Mutating a minibinder against a MarR family regulator

The target was a MarR family transcriptional regulator from Sphaerisporangium.

Target sequence: MTGPPPLPHAVLRLIEIQVAMLERRYPGWEITRLMTREGVPGGWLARRRTAVTHSQRVAGVLRDLVRDDAVDLVVALEVQGEIERAMGCVPRQAGRGDGP

Starting binder sequence: MKITRSSSVSDKEAREFFEEIEEKVLEKSGLDEGDVNIVFFYIEPDEDPDAYILFLDFPGTGYFRVVVRGTPSRIRAAIEFAVEVIKALKEDQR

Predicted structure:
């Protein structure tokens, strides 16, 4: 009685399914359903499991994505994948210091 | 809901995108039209090159309308995700 009511079972189950699907689809990312202090769902965080280099950051690669809903997060994750694939198309010899 | 066309993009392109989504995502899903409410709009962007808006409802979760702007590939990913979530919910409730 002193705290906010617990979330309905169906809502908790939906969140579990969404996290599982997101992590399966985007395995390089850790997905967290953000909760307010009152225990109400407030947003989504995706955090890369690996560090982001300076050159990646300049290209638009982000360590963290925050969105209000999971579908917006999917779009943001797809954009990150597009940036990464565009970088992968650049010849590896451009830097000279990187070696093979 | 409004549909606005770019002078540089034809209605045919929008129709082909909608038909592709219906054929390759919705038909393959095994879901009925009542399981996921998906509405597509093609709009002419003001300053944004994205041409599509997606409205999604998840009937099994109450009410969740999402307005998503994106390229065809990004919108497709969003729809595929939504379909997979609903399929998993139906499996969980059997």

All structures and binding outcomes described here were predicted by computation rather than measured.

Mutant 1. Val67Glu + Ala88Lys + Leu89Tyr was predicted to be tolerated, with no clear gain, so the starting binder remained the working design. On binder helix 2, Leu89 had packed against target Ile17, and the larger tyrosine also reached Ala10, Arg13 and Leu14. Lys88 added contact with target Met21 but brought a positive charge near target Arg13, which may have offset the extra packing. Position 67 grazed target Asp72 before and after.

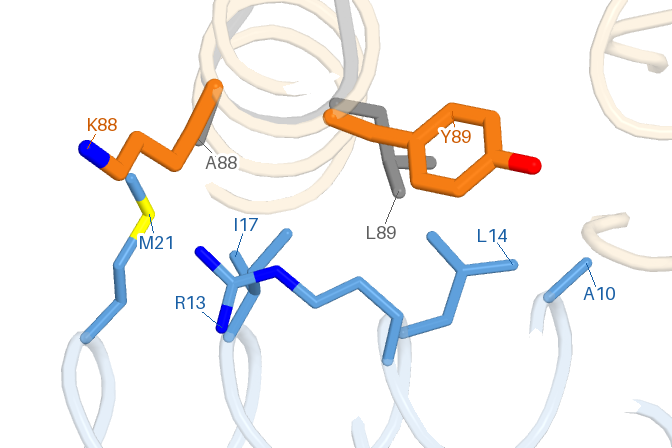
Leu89Tyr and Ala88Lys near target Arg13, Leu14, Ile17 and Met21, with old side chains gray, new ones orange and target residues blue. Dashes in these pictures mark polar contacts in a single prediction; the text goes by what most predictions agree on, which may be fewer bonds.

Mutant 2. With Asp57Tyr + Thr61Val + Asp92Glu, computed binding went down sharply. Thr61, in a binder loop, had rested on target Leu14, which valine hardly reached. Glu92 preserved the salt bridge to target Arg13, and position 57 had no stable target contact in either form. These modest contact changes did not explain so large a loss.

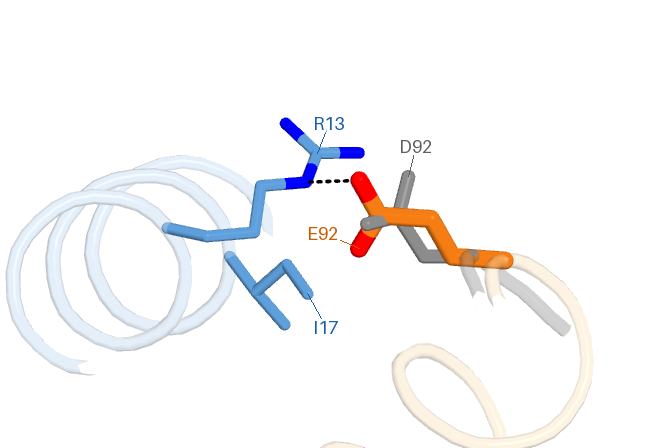
Asp92Glu beside target Arg13 and Ile17.

Mutant 3. Arg74Phe + Phe81Val + Ala88Phe was predicted to be severely damaging, and the binder could no longer be placed reliably. Its Phe81 had sat among target Gln18, Met21, Leu22, Ala70, Val71 and Val74, a largely hydrophobic pocket that valine would probably underfill. Phenylalanine at 74 also could not reproduce the arginine's salt bridge to target Glu82.

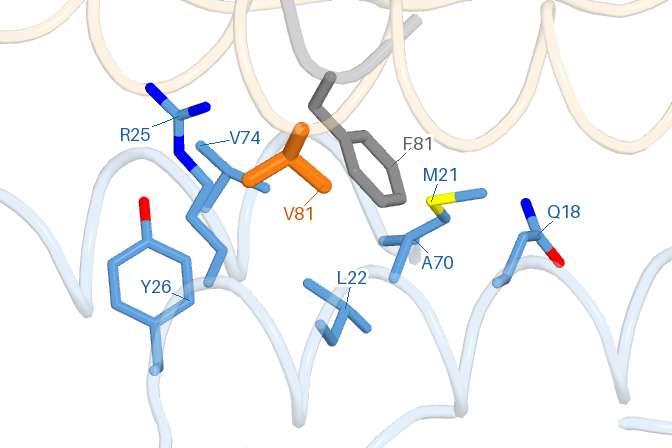
Phe81Val overlaid on the working design's pose, among target Met21, Leu22 and Val74.

Mutant 4. Ala77Asp + Ala78Glu + Glu80Gln made the modelled interface deteriorate greatly, leaving its geometry uncertain. Binder Ala77 had lain against target Glu78, and Ala78 had brushed target Val71, Val74 and Val75. The new carboxylates therefore plausibly faced a like charge and a nonpolar surface, respectively. Gln80 also lacked the charge that had paired with target Arg25.

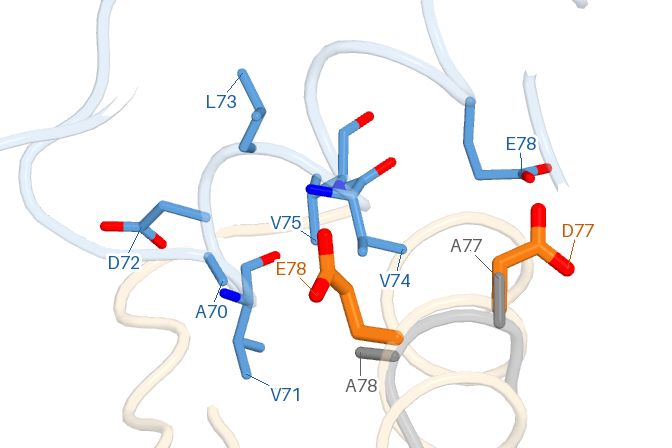
Ala77Asp and Ala78Glu superimposed on the earlier pose, near target Val71, Val74, Val75 and Glu78.

Mutant 5. For Phe64Met + Phe81Leu + Ala88Phe, computed binding fell steeply, and no dependable complex emerged. Binder Phe64 had no persistent target contact at this stage, which pointed toward the helix mutations. Leucine at 81 was hydrophobic but lacked the broad, flat ring, while Phe88 may have crowded target Ile17, where alanine had fitted.

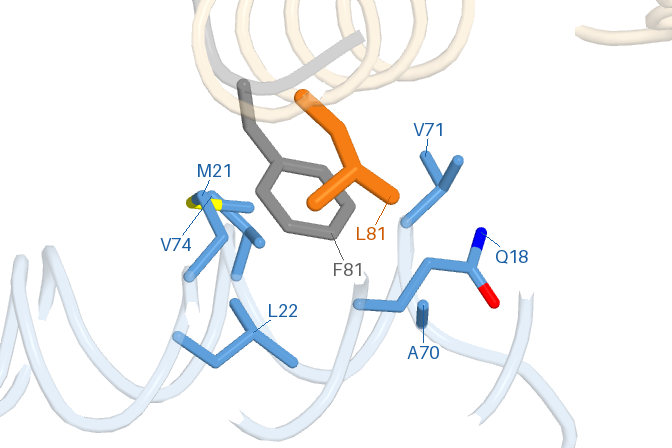
Phe81Leu surrounded by target Gln18, Met21, Leu22 and Val71.

Mutant 6. Thr61Ile + Ser73Pro + Phe81Met was predicted to be highly damaging, with no clear binding arrangement. Flexible methionine may have filled the target pocket less well than the rigid ring of Phe81. However, Thr61Ile also altered a contact with target Leu14, and proline could have disturbed binder helix 2 where Ser73 had skimmed target Glu82.

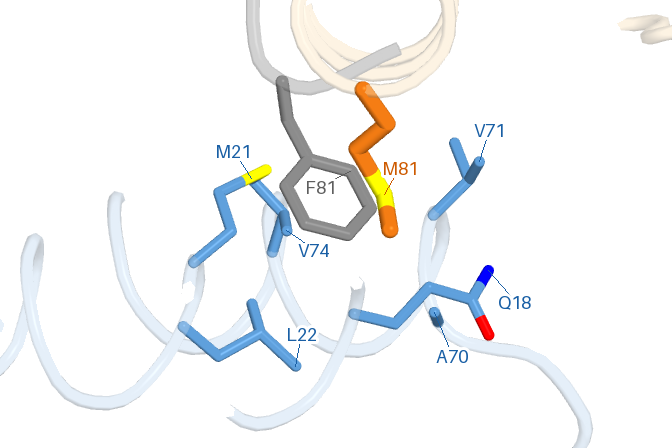
Phe81Met among target Met21, Leu22, Ala70 and Val74.

Mutant 7. After Ser73Thr + Phe81Val + Asp92Glu, the modelled interface deteriorated badly and the binder's position became unreliable. The mutations at 73 and 92 conserved the chemistry facing target Glu82 and Arg13. Loss of the ring at 81 was thus the likeliest cause, although Asp92Glu had also been part of the damaging mutant 2.

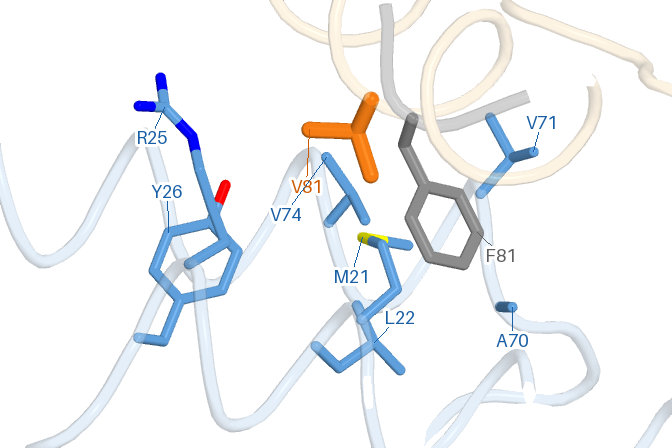
Phe81Val with target Met21, Leu22, Arg25 and Val74.

Mutant 8. With Gly62Ala + Val66Ala + Leu89Tyr, computed binding went up, and this became the working design. Tyr89 kept the contact with target Ile17 and added Leu14, a hydrophobic patch suited to an aromatic ring. On binder strand 4, Ala66 retained target Val71 but gave up Asp69. Ala62 made no lasting contact itself, yet its loop neighbours Tyr63 and Phe64 now met target Pro41 and Val71, respectively, while binder Leu56 left Val71. The tyrosine, a resettled loop or both could have supplied the gain.

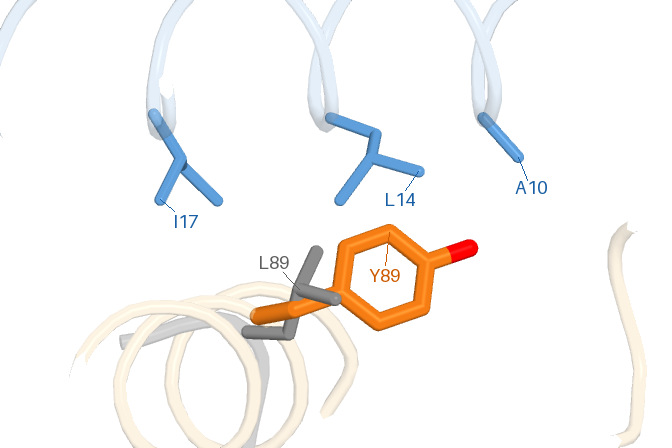
Leu89Tyr beside target Ala10, Leu14 and Ile17.

Mutant 9. Arg69Thr + Phe81Leu + Val85Tyr sent computed binding far down, without a trustworthy model of the complex. Binder Phe81 and Val85, a helical turn apart, had both contacted target Gln18 and Met21. Shrinking one and enlarging the other probably spoiled their joint fit. Binder Arg69 had only grazed target Val75.

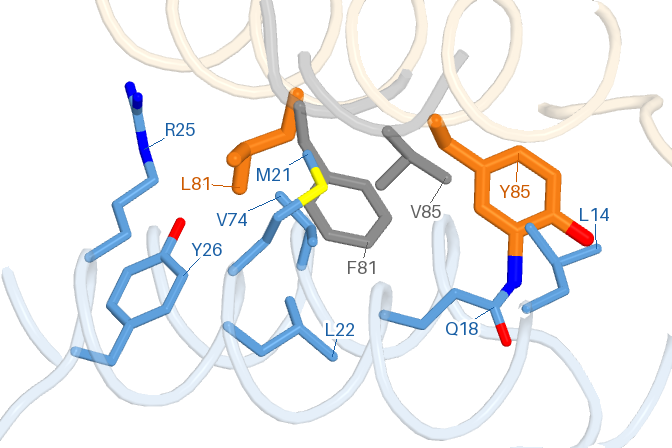
Phe81Leu and Val85Tyr near target Leu14, Gln18, Met21 and Leu22.

Mutant 10. Val68Ala + Pro72Ala + Ala78Gly was predicted to be advantageous, and all three mutations joined the working design. Binder Val68 had contacted target Val71, Asp72 and Val75, whereas alanine kept only Asp72. Gly78 lightly touched target Val71 and Val74, and position 72 stayed out of steady contact. Elsewhere, binder Val67 gained a backbone hydrogen bond to target Asp69, Arg74 gained packing against target Glu78, and Phe64 exchanged target Gln18 for Leu14. Smaller side chains may have let the strand and helix settle more closely, though no mutation was tested alone.

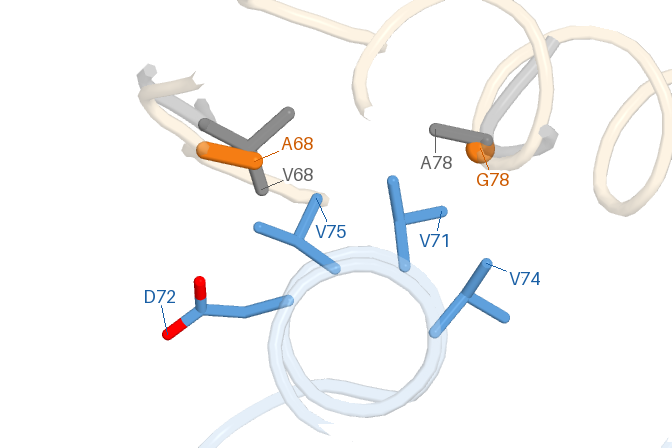
Val68Ala and Ala78Gly facing target Val71, Asp72, Val74 and Val75.

Mutant 11. Glu33Pro + Asp57Phe + Val67Glu left computed binding about level and was not carried forward. Binder positions 33 and 57 had no stable target contact before or after. Glu67 kept the hydrogen bond to target Asp69, as expected for a bond made through the backbone. Binder Phe64 traded target Leu14 and Val71 for Gln18, and Ala66 lost a contact with target Asp69 that it had regained in the working design.

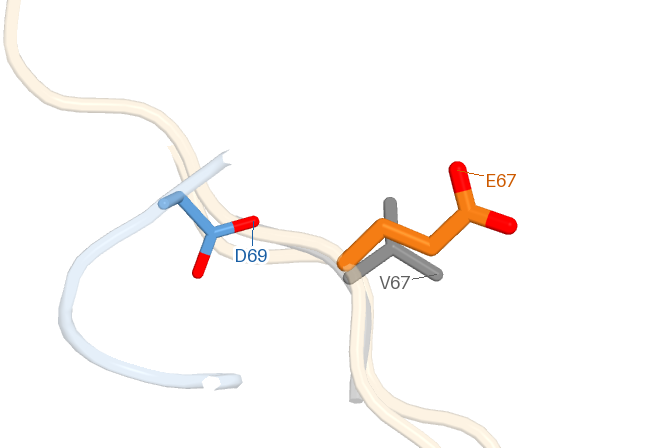
Val67Glu next to target Asp69.

Mutant 12. Under Phe64Met + Arg74Tyr + Gln93Leu, the modelled interface deteriorated severely, and the new contacts could not be assigned. Binder Arg74 had stretched across target Val75, Glu78 and Val79 and paired with Glu82. Tyrosine could offer packing there but no positive charge. The other mutations may have disturbed the contacts of Phe64 with target Leu14 and Val71, and of Gln93 with target Ala10.

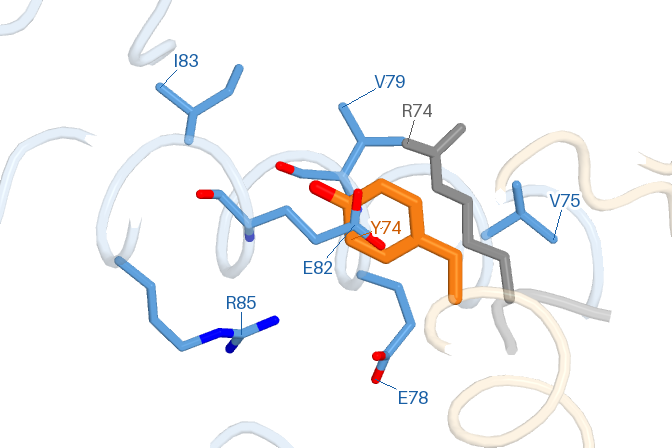
Arg74Tyr laid onto the working design's pose, by target Val75, Glu78, Val79 and Glu82.

Mutant 13. Thr61Gln + Val85Leu + Asp92Trp was predicted to be very damaging and gave no convincing placement. Tryptophan could not replace the salt bridge between binder Asp92 and target Arg13. The longer side chains at 61 and 85 may also have fitted poorly, the first against target Leu14 and the second against target Gln18 and Met21.

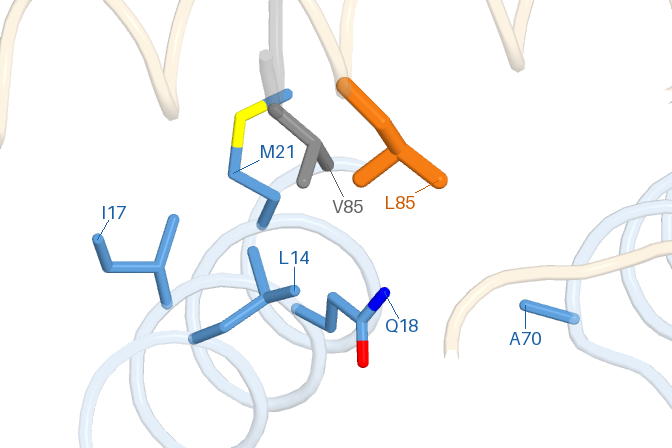
Val85Leu among target Leu14, Ile17, Gln18 and Met21.

Mutant 14. With Phe64Tyr + Arg69Glu + Arg74Gln, computed binding dropped a long way. Gln74 still touched target Glu78 and hydrogen-bonded to Glu82, but the salt bridge and the packing on target Val75 and Val79 were gone. Tyr64 lay against target Gln18 instead of Leu14 and Val71, while position 69 still brushed target Val75. Lost hydrophobic contact and less positive charge beside an acidic target helix were both plausible causes.

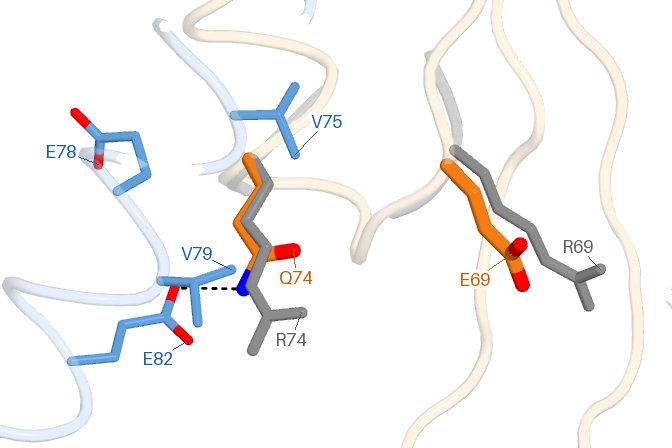
Arg74Gln and Arg69Glu near target Val75, Glu78, Val79 and Glu82.

Mutant 15. Glu80Asp + Glu84Ile + Asp92Glu caused a large deterioration of the modelled interface, with no well-defined complex. In the working design, Glu80 had just reached target Arg25, Glu84 had leaned on target Met21, and Asp92 had paired with target Arg13. Those contacts offered no clear explanation, since the mutations at 80 and 92 preserved charge. Aspartate and isoleucine favor helices less than glutamate does, so binder helix 2 may have suffered.

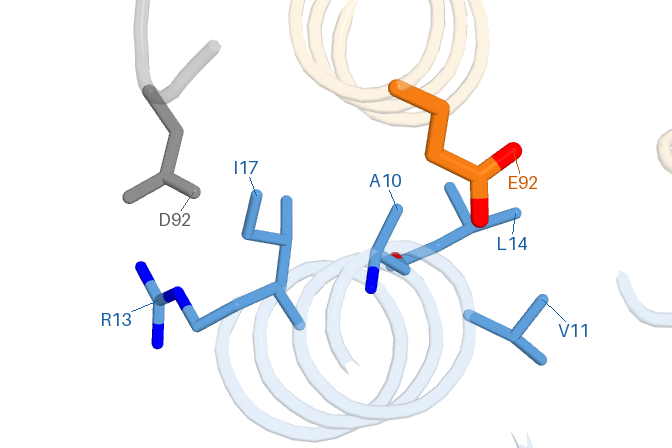
Asp92Glu overlaid on the earlier pose, beside target Ala10, Arg13 and Ile17.

Mutant 16. Ala66Leu + Phe81Arg + Ala88Ile was predicted to be strongly damaging, and the binding mode was unresolved. Arginine at 81 would have put a charge among target Met21, Leu22, Val71 and Val74, where burial should be costly. The other mutations added bulk where binder Ala66 had met target Asp69 and Val71, and where Ala88 had met target Ile17.

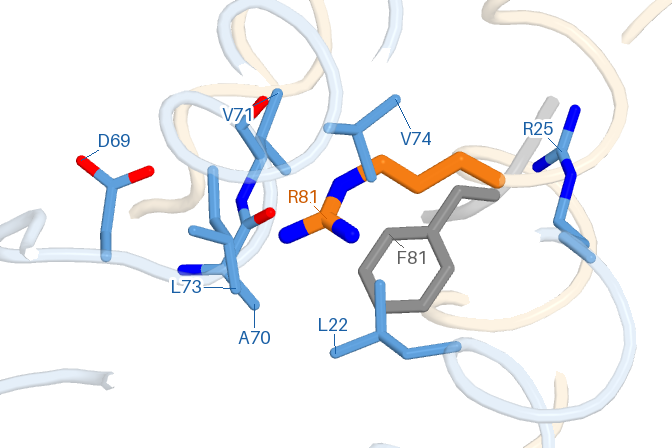
Phe81Arg superimposed on the working design's pose, near target Leu22, Arg25, Val71 and Val74.

Mutant 17. For Ile75Met + Val85Ile + Tyr89Val, computed binding went down greatly. Binder Tyr89 had covered target Ala10, Leu14 and Ile17, whereas valine scarcely reached Leu14. Ile85 kept target Gln18 and Met21, Met75 packed more fully on target Val75, and target Val71 gained binder Leu56 but lost binder Phe81. The added packing apparently could not compensate for the lost aromatic contacts.

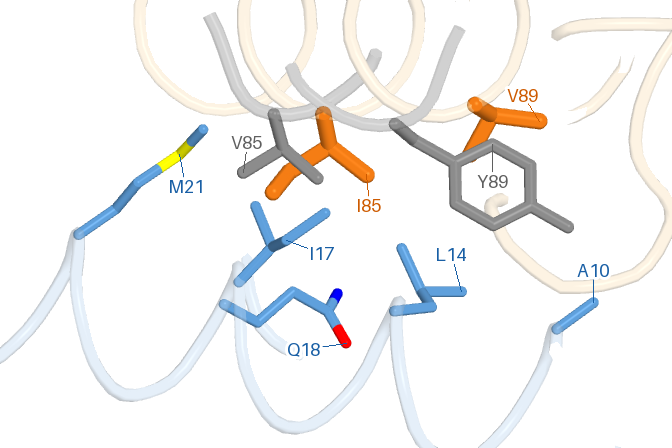
Val85Ile and Tyr89Val along target Ala10, Leu14, Ile17, Gln18 and Met21.

Mutant 18. Thr61Tyr + Phe64Asn + Ala77Asn made the modelled interface deteriorate drastically, leaving the binder's orientation in doubt. Polar Asn64 was probably a poor match for target Leu14 and Val71, and Tyr61 added bulk beside the same leucine. Binder Ala77 had packed on target Glu78 and made a backbone hydrogen bond to target Arg25, a close approach that asparagine may have obstructed.

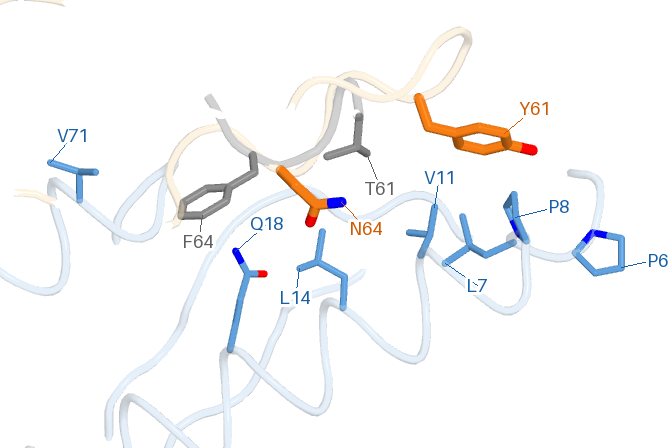
Phe64Asn and Thr61Tyr near target Val11, Leu14, Gln18 and Val71.

Mutant 19. Leu54Ile + Phe64Tyr + Glu80Pro was predicted to be severely damaging and yielded no reliable complex. Binder Leu54 and Glu80 had made only marginal contact with target Val71 and Arg25, respectively. Proline, which lacks a backbone amide hydrogen, probably disrupted helix 2 right beside binder Phe81. Tyr64 also brought a hydroxyl to a hydrophobic contact.

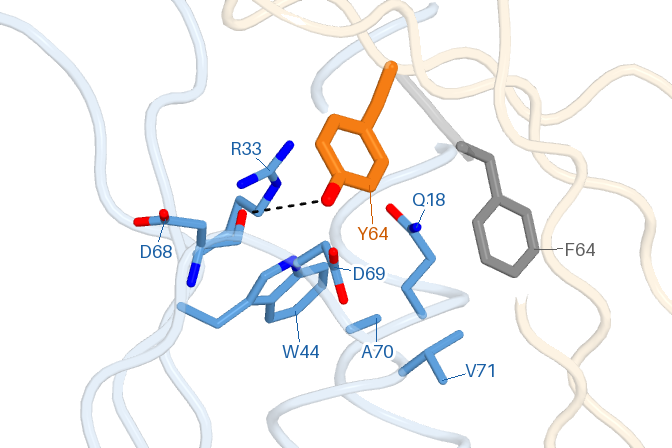
Phe64Tyr with target Gln18, Asp69, Ala70 and Val71.

The best design overall was mutant 10, which carried Gly62Ala + Val66Ala + Val68Ala + Pro72Ala + Ala78Gly + Leu89Tyr. Its interface was modelled with confidence, and its predicted binding was far better than that of the starting binder.

Final binder sequence: MKITRSSSVSDKEAREFFEEIEEKVLEKSGLDEGDVNIVFFYIEPDEDPDAYILFLDFPGTAYFRAVARGTASRIRAGIEFAVEVIKAYKEDQR

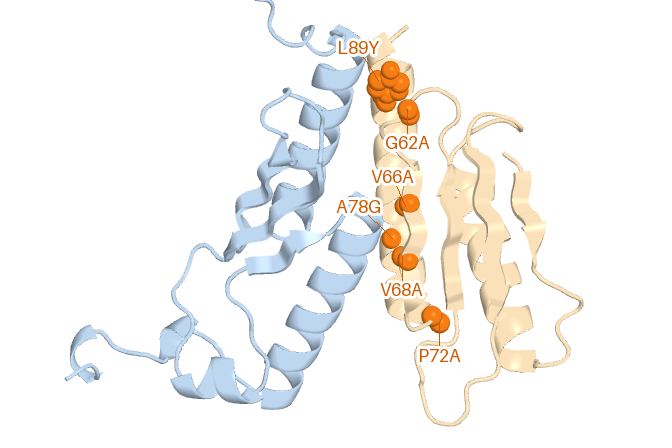
The whole final complex, with the target pale blue, the binder pale orange and side chains that differ from the start as orange spheres.

Against this target, the predictions favored a binder helix with a hydrophobic middle and a salt bridge toward each end. Binder Phe81 occupied the pocket around target Met21, Leu22, Val71 and Val74, and Tyr89 covered target Ala10, Leu14 and Ile17, with compact Val85 between them. Binder Arg74 supplied a long, positive side chain for target Glu82, and Asp92 a short, negative one for target Arg13. In the binder loop, Thr61 and Phe64 shared target Leu14, while Tyr63 met target Val11 and Pro41.

Small residues were favored at binder positions 66, 68, 77 and 78, facing the target stretch from Asp69 to Glu78, where the backbone of binder residue 67 also made a hydrogen bond. The predictions argued against replacing binder Phe81, Phe64, Thr61, Arg74 or Asp92, enlarging Val85, shrinking Tyr89, placing acids at 77 and 78, or putting proline in the middle of the helix. Because every mutant combined several mutations, these preferences for individual positions remained inferences.